# Mutating a minibinder against TcpC

The target surface covered by this 71-residue minibinder is built mainly from β-strands and loops, and it mixes nonpolar side chains with polar and charged ones. It belongs to the conjugative transposon protein TcpC from Robinsoniella sp. RHS, of which the sequence here may be a single domain.

Target: MEYALKADQPDASTMVTDETSSKEIYSFLETFFKFMATGTTEELRYYTKSEVESLKGIYEFIRLDNVAIYQEKEGYQVFTDVWMQDVSTKAEILMQTSVTLVREQDRYVVSEINYGNGGIK

Starting binder: MREVELNVKFKDSEVRVKVRYEEEGDRIIFYVKSSNARLVFKYPDVELDPEAFLSNPEFLETVKKVLEALR

Folding the sequences together gives this model.
């Protein structure tokens, strides 16, 4: 515990286990982080309510690990390890990430992203 | 296994980070921790002197870029 901070997890009873919802959310997040890594800030604006600047090709998206999805009143809280590769150094970078999703107009939108405050590991 | 503290300077602020490293096969893994971020940097197929690398300007700039992007 002392070597890795773990945020308090939401109640396990709110965990999303539905296969359809989980696959939709996972697919959305993969697309979102791919655009965060290599897309433009304007392209990201389609997926987010918050002001998130694109990384403009400084990183390439590798994968999501340890995705945990929790149901909330107005959407979802997702914890995940996001792996990116720094294009210039080839370093693989883990970002422990918490994402708040809301559902608007039959699509998912990111309303908040936080780093380091929600790692499950 | 050593933990080193670094100050990462931004235009209007400083962020203190703690860095430690370990060796894993052909990789050196740097664990970087700040008050609002926890990052892991894996450097593939590079033979590094990790102690010297902690002072490397390119590494420090990489850490700064990631922390800045995550703000």
């Amino acid at each position: 515990m002392e070597y890795a901070l773990k945020a308090d997890q939401p109640d396990a009873s709110t965990m999303v286990t539905d296969e359809t919802s989980s696959k939709e959310i996972y697919s959305f997040l993969e697309t979102f982080f791919k655009f965060m890594a290599t897309g433009t800030t304007e392209e990201l604006r389609y997926y987010t309510k918050s002001e998130v600047e694109s990384l403009k090709g400084i990183y390439e998206f590798i994968r999501l690990d340890n995705v945990a999805i929790y149901q909330e009143k107005e959407g979802y809280q997702v914890f995940t390890d996001v792996w990116m590769q720094d294009v210039s150094t080839k370093a693989e970078i883990l970002m422990q990430t918490s994402v708040t999703l809301v559902r608007e107009q039959d699509r998912y939108v990111v309303s908040e992203i936080n780093y380091g405050n929600g790692g499950i590991k | 296994m050593r933990e080193v503290e670094l100050n990462v300077k931004f235009k209007d602020s400083e962020v203190r980070v703690k860095v430690r490293y370990e060796e894993e096969g052909d990789r050196i893994i740097f664990y970087v921790k700040s008050s609002n971020a926890r990052l892991v940097f894996k450097y593939p197929d590079v033979e590094l002197d990790p102690e010297a690398f902690l002072s490397n300007p390119e590494f420090l700039e990489t850490v700064k870029k990631v922390l800045e992007a995550l703000r």

Every structure and change in binding below is a computed prediction, not a measurement. Each mutant is made from the best design so far, called the working design, and compared with it. At the outset, the binder has no reliably modelled position on the target.

## Lys33Glu/Val40Ile/Phe41Met

Following Lys33Glu/Val40Ile/Phe41Met, the binder is predicted to bind about as strongly as before. The mutations reverse a charge on its third strand and exchange nonpolar side chains on its fourth. Neither version docks convincingly, so there are no contacts to interpret, and the starting sequence stays.

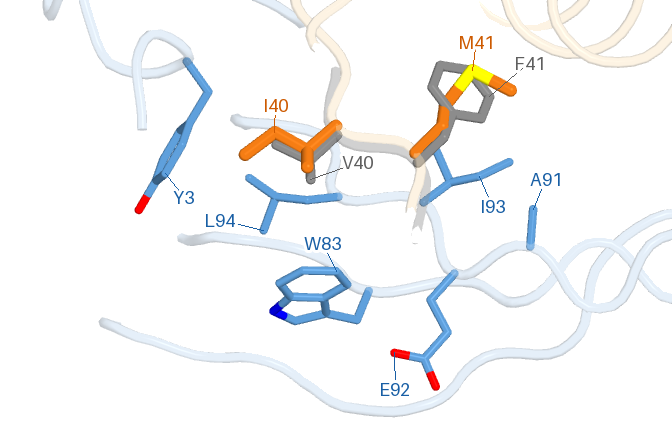
Val40Ile and Phe41Met near target Trp83, Ile93 and Leu94, with old side chains gray, new ones orange and target residues blue. Each close-up shows one of several predicted models, with close polar atoms joined by dashes; only those that persist from model to model count as bonds in the text.

## Phe41Pro/Lys42Leu/Glu58Lys

With Phe41Pro/Lys42Leu/Glu58Lys, predicted association is disfavored relative to the working design. Proline lacks a backbone NH and could disturb the fourth strand. However, the neighboring lysine and a charge on the second helix change too, and the docking remains uncertain, so the cause is unresolved.

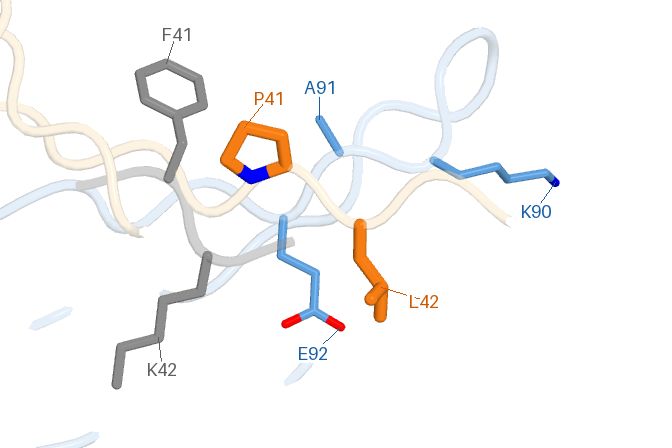
Lys42Leu and Phe41Pro with target Lys90, Ala91 and Glu92, the old binder laid onto the new pose.

## Thr62Ser

The Thr62Ser mutant is modelled as a roughly equivalent binder. This second-helix mutation removes a methyl group and keeps the hydroxyl. It leaves the binder's placement unsettled and is not retained.

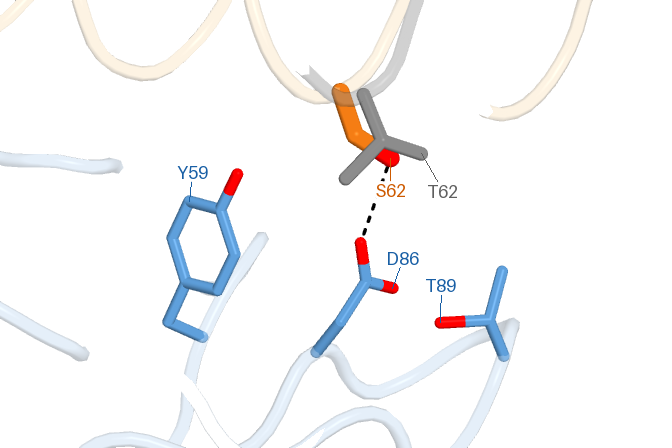
Thr62Ser with target Tyr59, Asp86 and Thr89.

## Val40Met

With Val40Met, computed engagement likely remains steady. A longer, flexible nonpolar side chain on the fourth strand still yields no trustworthy complex, and valine stays.

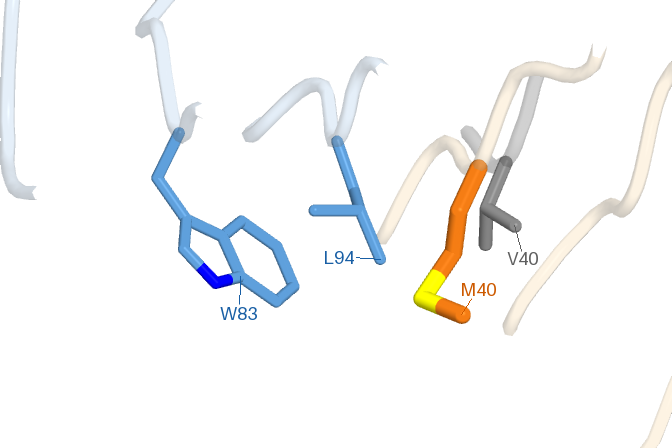
Val40Met with target Trp83 and Leu94.

## Lys42Trp

Following Lys42Trp, the binder is expected to bind more weakly. A bulky ring replaces a flexible, charged chain on the fourth strand. It may be hard to accommodate, though no dependable contacts exist to confirm that.

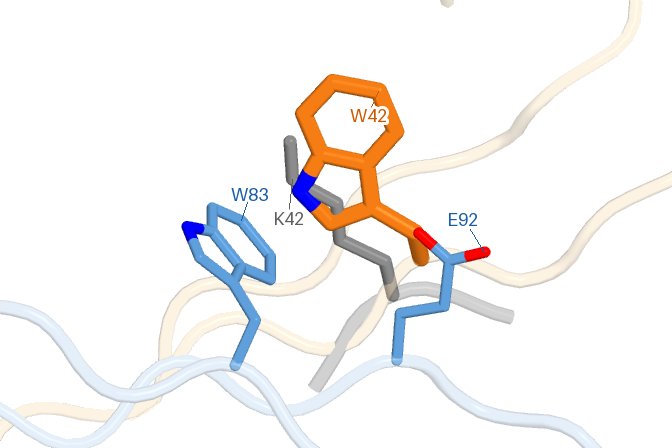
Lys42Trp with target Trp83 and Glu92.

## Asn36Arg/Leu39Val/Glu58Arg

For the binder carrying Asn36Arg/Leu39Val/Glu58Arg, association is predicted to be less favorable. Positive charge enters a loop and the second helix, while a fourth-strand side chain shrinks. With the docking still uncertain, these effects cannot be separated. The starting sequence remains the working design.

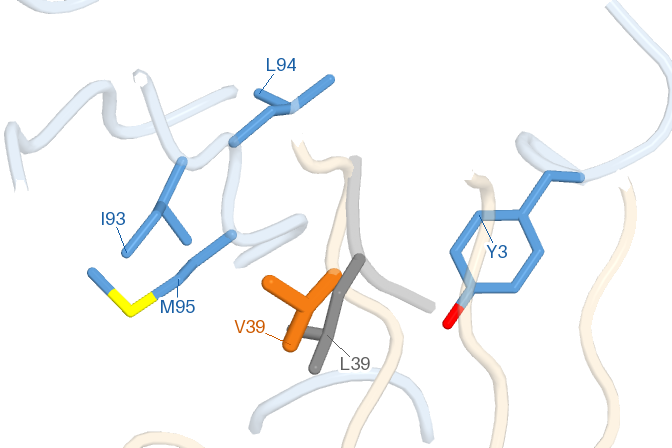
Leu39Val with target Tyr3, Ile93, Leu94 and Met95.

## Val66Leu

The Val66Leu mutant is a stronger predicted binder than the working design. The complex now takes a credible shape, with Leu66 on the second helix resting against target Tyr59 and Ile93. Leucine reaches farther than valine and suits a helix better, and either property could help seat it on these nonpolar side chains. This becomes the working design.

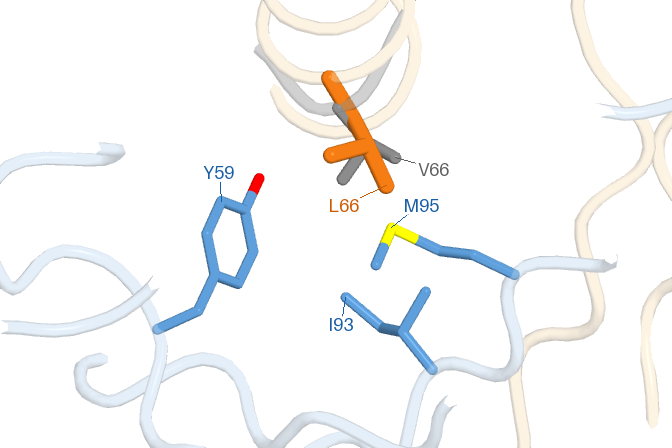
Val66Leu with target Tyr59, Ile93 and Met95.

## Tyr43His/Glu58Arg/Leu66Gly

With Tyr43His/Glu58Arg/Leu66Gly, modelled engagement likely fades sharply, and the binder loses its defined placement. Previously, fourth-strand Tyr43 lay against target Ala91, Glu58 grazed target Thr89, and Leu66 met target Tyr59 and Ile93. Glycine removes that last packing and tends to destabilize helices. It is a plausible culprit, although the other mutations may contribute.

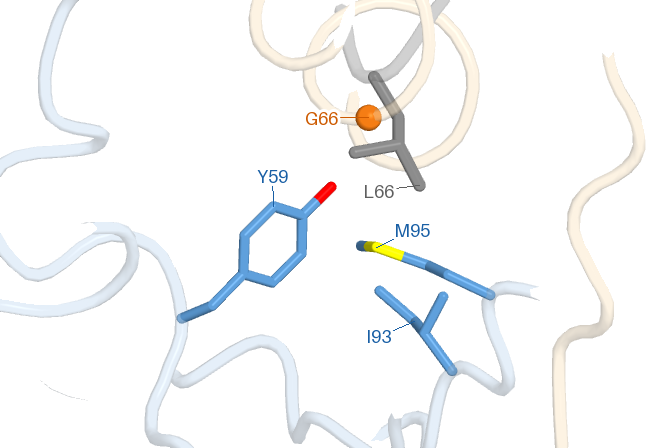
Leu66Gly with target Tyr59, Ile93 and Met95.

## Val40Ile

Following Val40Ile alone, predicted binding is about as strong as before. Both residues touch target Leu94 and hydrogen-bond to it backbone to backbone, as paired strands do. That bond needs no particular side chain, which may explain the tolerance here. Binder Arg38 gains a backbone bond to target Tyr115 without evident benefit, and valine stays.

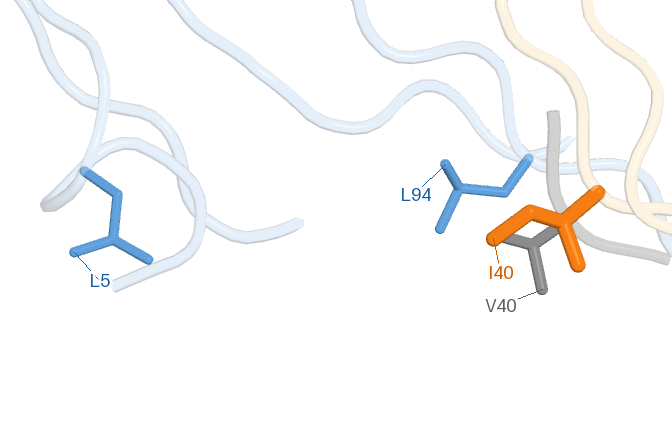
Val40Ile with target Leu5 and Leu94.

## Ala37Val/Lys42Ile/Thr62Arg

For the binder carrying Ala37Val/Lys42Ile/Thr62Arg, computed association is favored over the working design. Loop residue 37 still only brushes target Tyr115 and Gly116. Ile42, a good strand former, keeps lysine's packing on target Trp83 and backbone bond to target Glu92.

The clearest change is at binder position 62. Threonine scarcely reached target Tyr59 and Asp86, whereas the long, positive arginine lies against Asp86, forms a salt bridge with it and hydrogen-bonds to target Ser88. Elsewhere, binder Arg38 gains a backbone bond to target Tyr115, and Leu66 leaves target Ile93. No single mutation can take the credit, and all three carry forward.

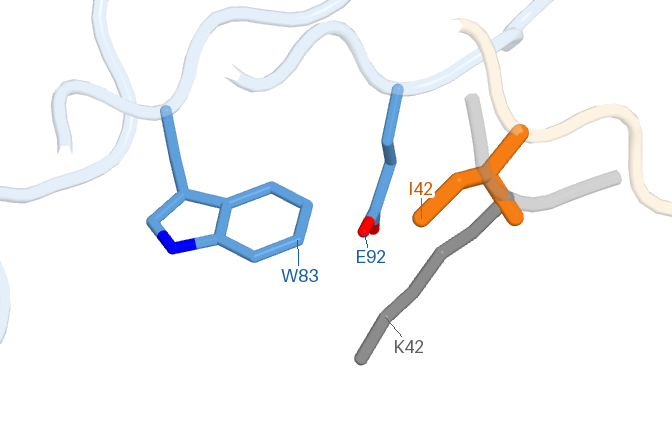
Lys42Ile with target Trp83 and Glu92.

## Ile42Leu/Arg62Met/Leu66Glu

The Ile42Leu/Arg62Met/Leu66Glu mutant is predicted to be a far weaker binder, with no reliable docking left. Leucine is a poorer strand former beside target Trp83, and methionine cannot form a salt bridge with target Asp86. Glutamate puts a charge where Leu66 nestled against target Leu55 and Tyr59. Any of these could contribute to the loss.

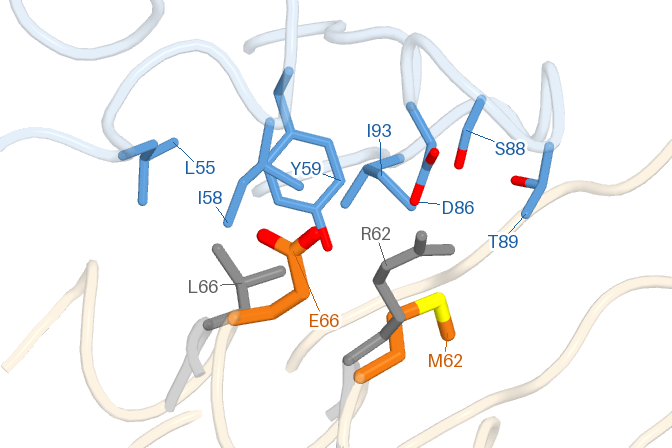
Leu66Glu and Arg62Met, laid onto the earlier design's pose, with target Leu55, Tyr59, Asp86 and Ser88.

## Asn36Phe

With Asn36Phe, predicted engagement likely holds steady. Both residues merely skim target Tyr115 and Gly116 from a binder loop, so the ring apparently finds little to bury itself against. Asparagine stays.

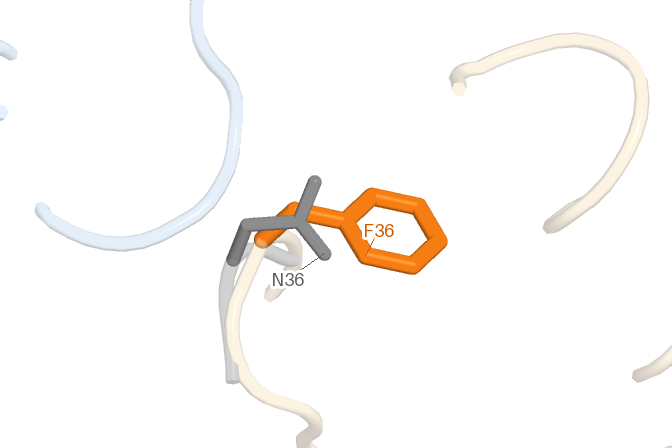
Asn36Phe, with no target residue close enough to draw.

## Val32Thr

Following Val32Thr, the binder is modelled to bind more weakly. Neither residue on this third strand makes lasting contact with the target, yet the binder shifts and its Arg38 loses the backbone bond to target Tyr115. The effect is presumably indirect: a hydroxyl in place of a methyl may unsettle the binder's own packing.

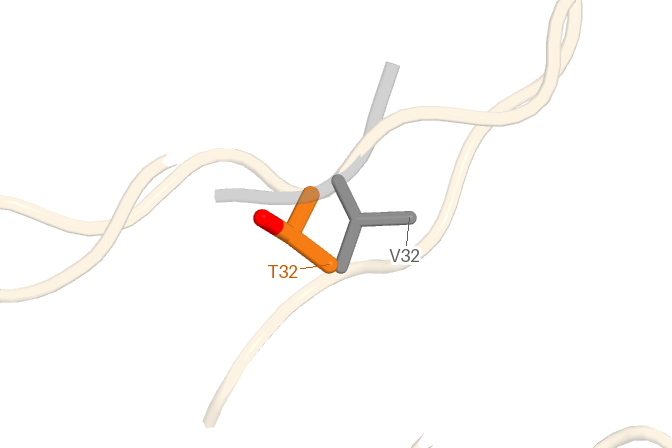
Val32Thr, with no target residue near enough to show.

## Leu70Val

For the Leu70Val mutant, predicted association is roughly on par with the working design. In the binder's C-terminal loop, leucine touches target Met95 and Tyr115, while the shorter valine keeps only Tyr115. New packing of binder Arg38 on target Asn117 and binder Ala69 on target Leu55 may compensate. Leucine is kept.

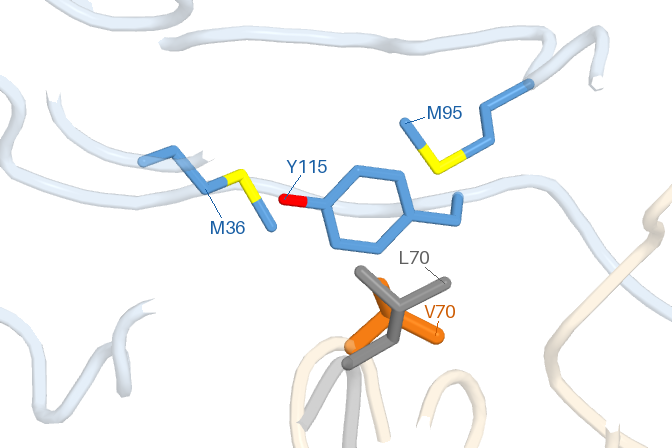
Leu70Val with target Met36, Met95 and Tyr115.

## Tyr43Leu

The Tyr43Leu mutant is computed to be a weaker binder. Both side chains rest on target Ala91 from the fourth strand, so the contacts do not explain the difference. Tyrosine's broad ring may cover this spot better or support the binder's fold.

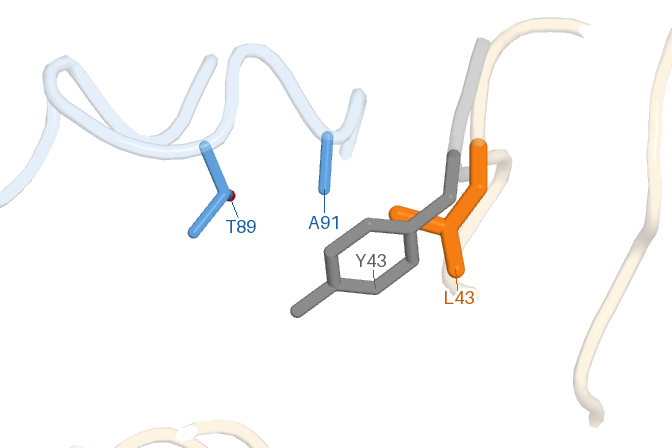
Tyr43Leu with target Thr89 and Ala91.

## Arg62His

With Arg62His, modelled engagement likely fades. Histidine packs against target Tyr59 and hydrogen-bonds to it, but gives up the salt bridge to target Asp86 and the bond to target Ser88. Because this mutation comes alone, it suggests that arginine's reach and charge matter here.

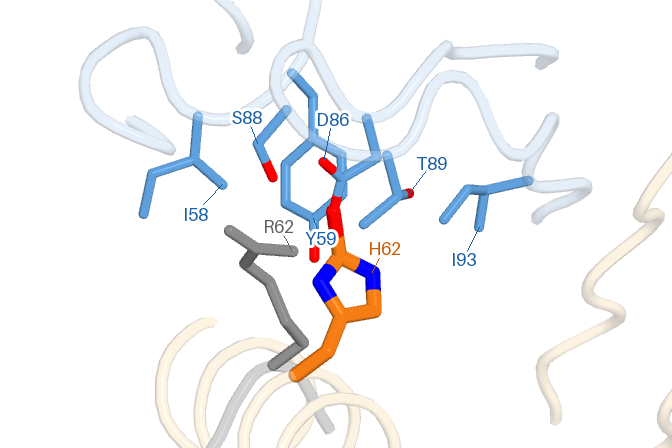
Arg62His with target Tyr59, Asp86 and Ser88.

## Arg38Leu

Following Arg38Leu, binding is predicted to weaken. From the fourth strand, arginine lies along target Gly116 and Ile120 and makes a backbone bond to target Tyr115. Leucine loses that bond and only grazes target Leu94, Gln96, Tyr115 and Gly116. Arginine's long chain seems to fit this stretch better than a short, branched one.

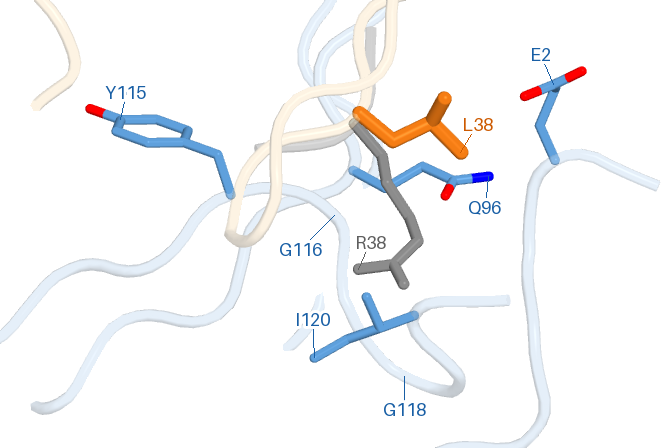
Arg38Leu with target Gln96, Tyr115, Gly116 and Ile120.

## Ile42Arg

For the binder carrying Ile42Arg, computed association is disfavored. Arginine retains the packing on target Trp83 and the backbone bond to target Glu92, and even adds a salt bridge to Glu92. An exposed ion pair can be worth little, however, and may not repay the loss of isoleucine's strand preference and compact nonpolar shape. The working design is unchanged.

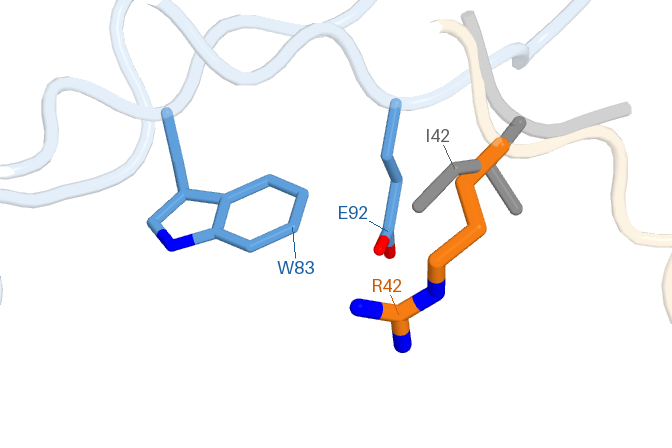
Ile42Arg with target Trp83 and Glu92.

## Leu70Tyr

Set against the working design, the Leu70Tyr mutant is a stronger predicted binder. Leucine reached only target Met95 and Tyr115. Tyrosine keeps these, extends to target Phe33, Met36, Thr97, Ile113 and Asn114, and hydrogen-bonds to Thr97. It appears to fill a largely nonpolar pocket that both leucine and valine leave mostly empty.

The binder also shifts. Its Phe10 now meets target Gly119 and Ile120, and its Lys11 hydrogen-bonds to target Asn114, while its Arg38 loses the backbone bond to target Tyr115 and the packing on target Gly116. The mutation is kept.

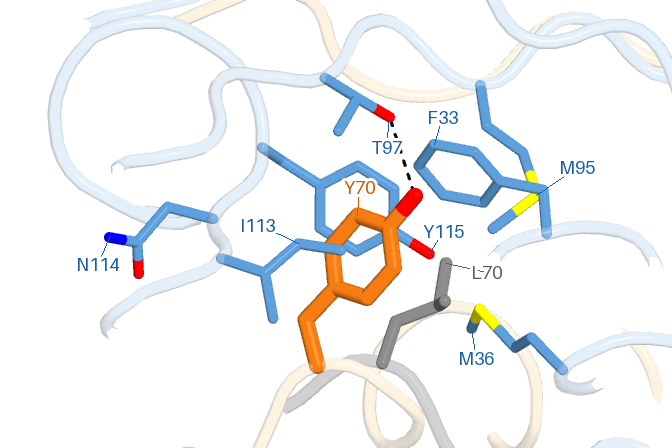
Leu70Tyr with target Phe33, Met36, Met95, Thr97, Ile113, Asn114 and Tyr115.

## The resulting design

The best design overall carries Ala37Val/Lys42Ile/Thr62Arg/Val66Leu/Leu70Tyr. Its predicted binding is far better than that of the starting sequence, and its interface is modelled with confidence.

Final binder: MREVELNVKFKDSEVRVKVRYEEEGDRIIFYVKSSNVRLVFIYPDVELDPEAFLSNPEFLERVKKLLEAYR

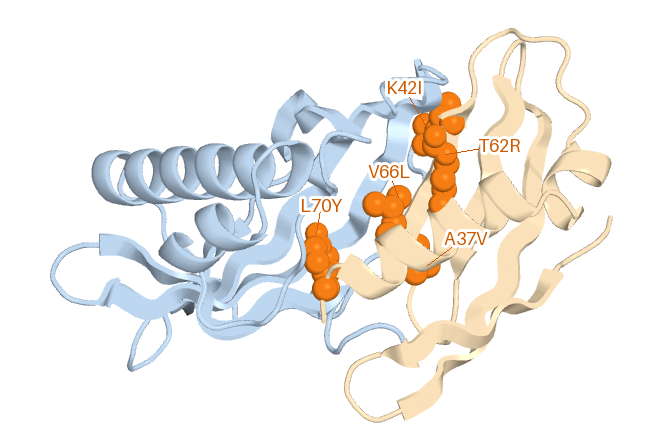
The whole final complex, with the target pale blue, the binder pale orange and side chains that differ from the start as orange spheres.

## What this target wants from a binder

The predictions favor a binder strand that pairs with the target's, with backbone bonds from binder positions 38, 40 and 42 to target Gln96, Leu94 and Glu92. Along it, they favor a long arginine at 38 against target Tyr115 and Ile120, isoleucine at 42 beside target Trp83, and tyrosine at 43 over target Ala91. Position 40 accepts valine or isoleucine.

From the second helix and the tail, they favor arginine at 62 for target Asp86 and Ser88, and leucine at 66 against target Leu55, Tyr59 and Met95. At 70 they favor tyrosine, whose ring enters the pocket by target Phe33 and Met36 and whose hydroxyl suits target Thr97.

The predictions disfavor leucine at binder position 38 or 43, tryptophan or arginine at 42, histidine at 62, and threonine at 32, even though that position lies away from the interface. Glycine and glutamate at 66 also look risky, although each appears only alongside other mutations.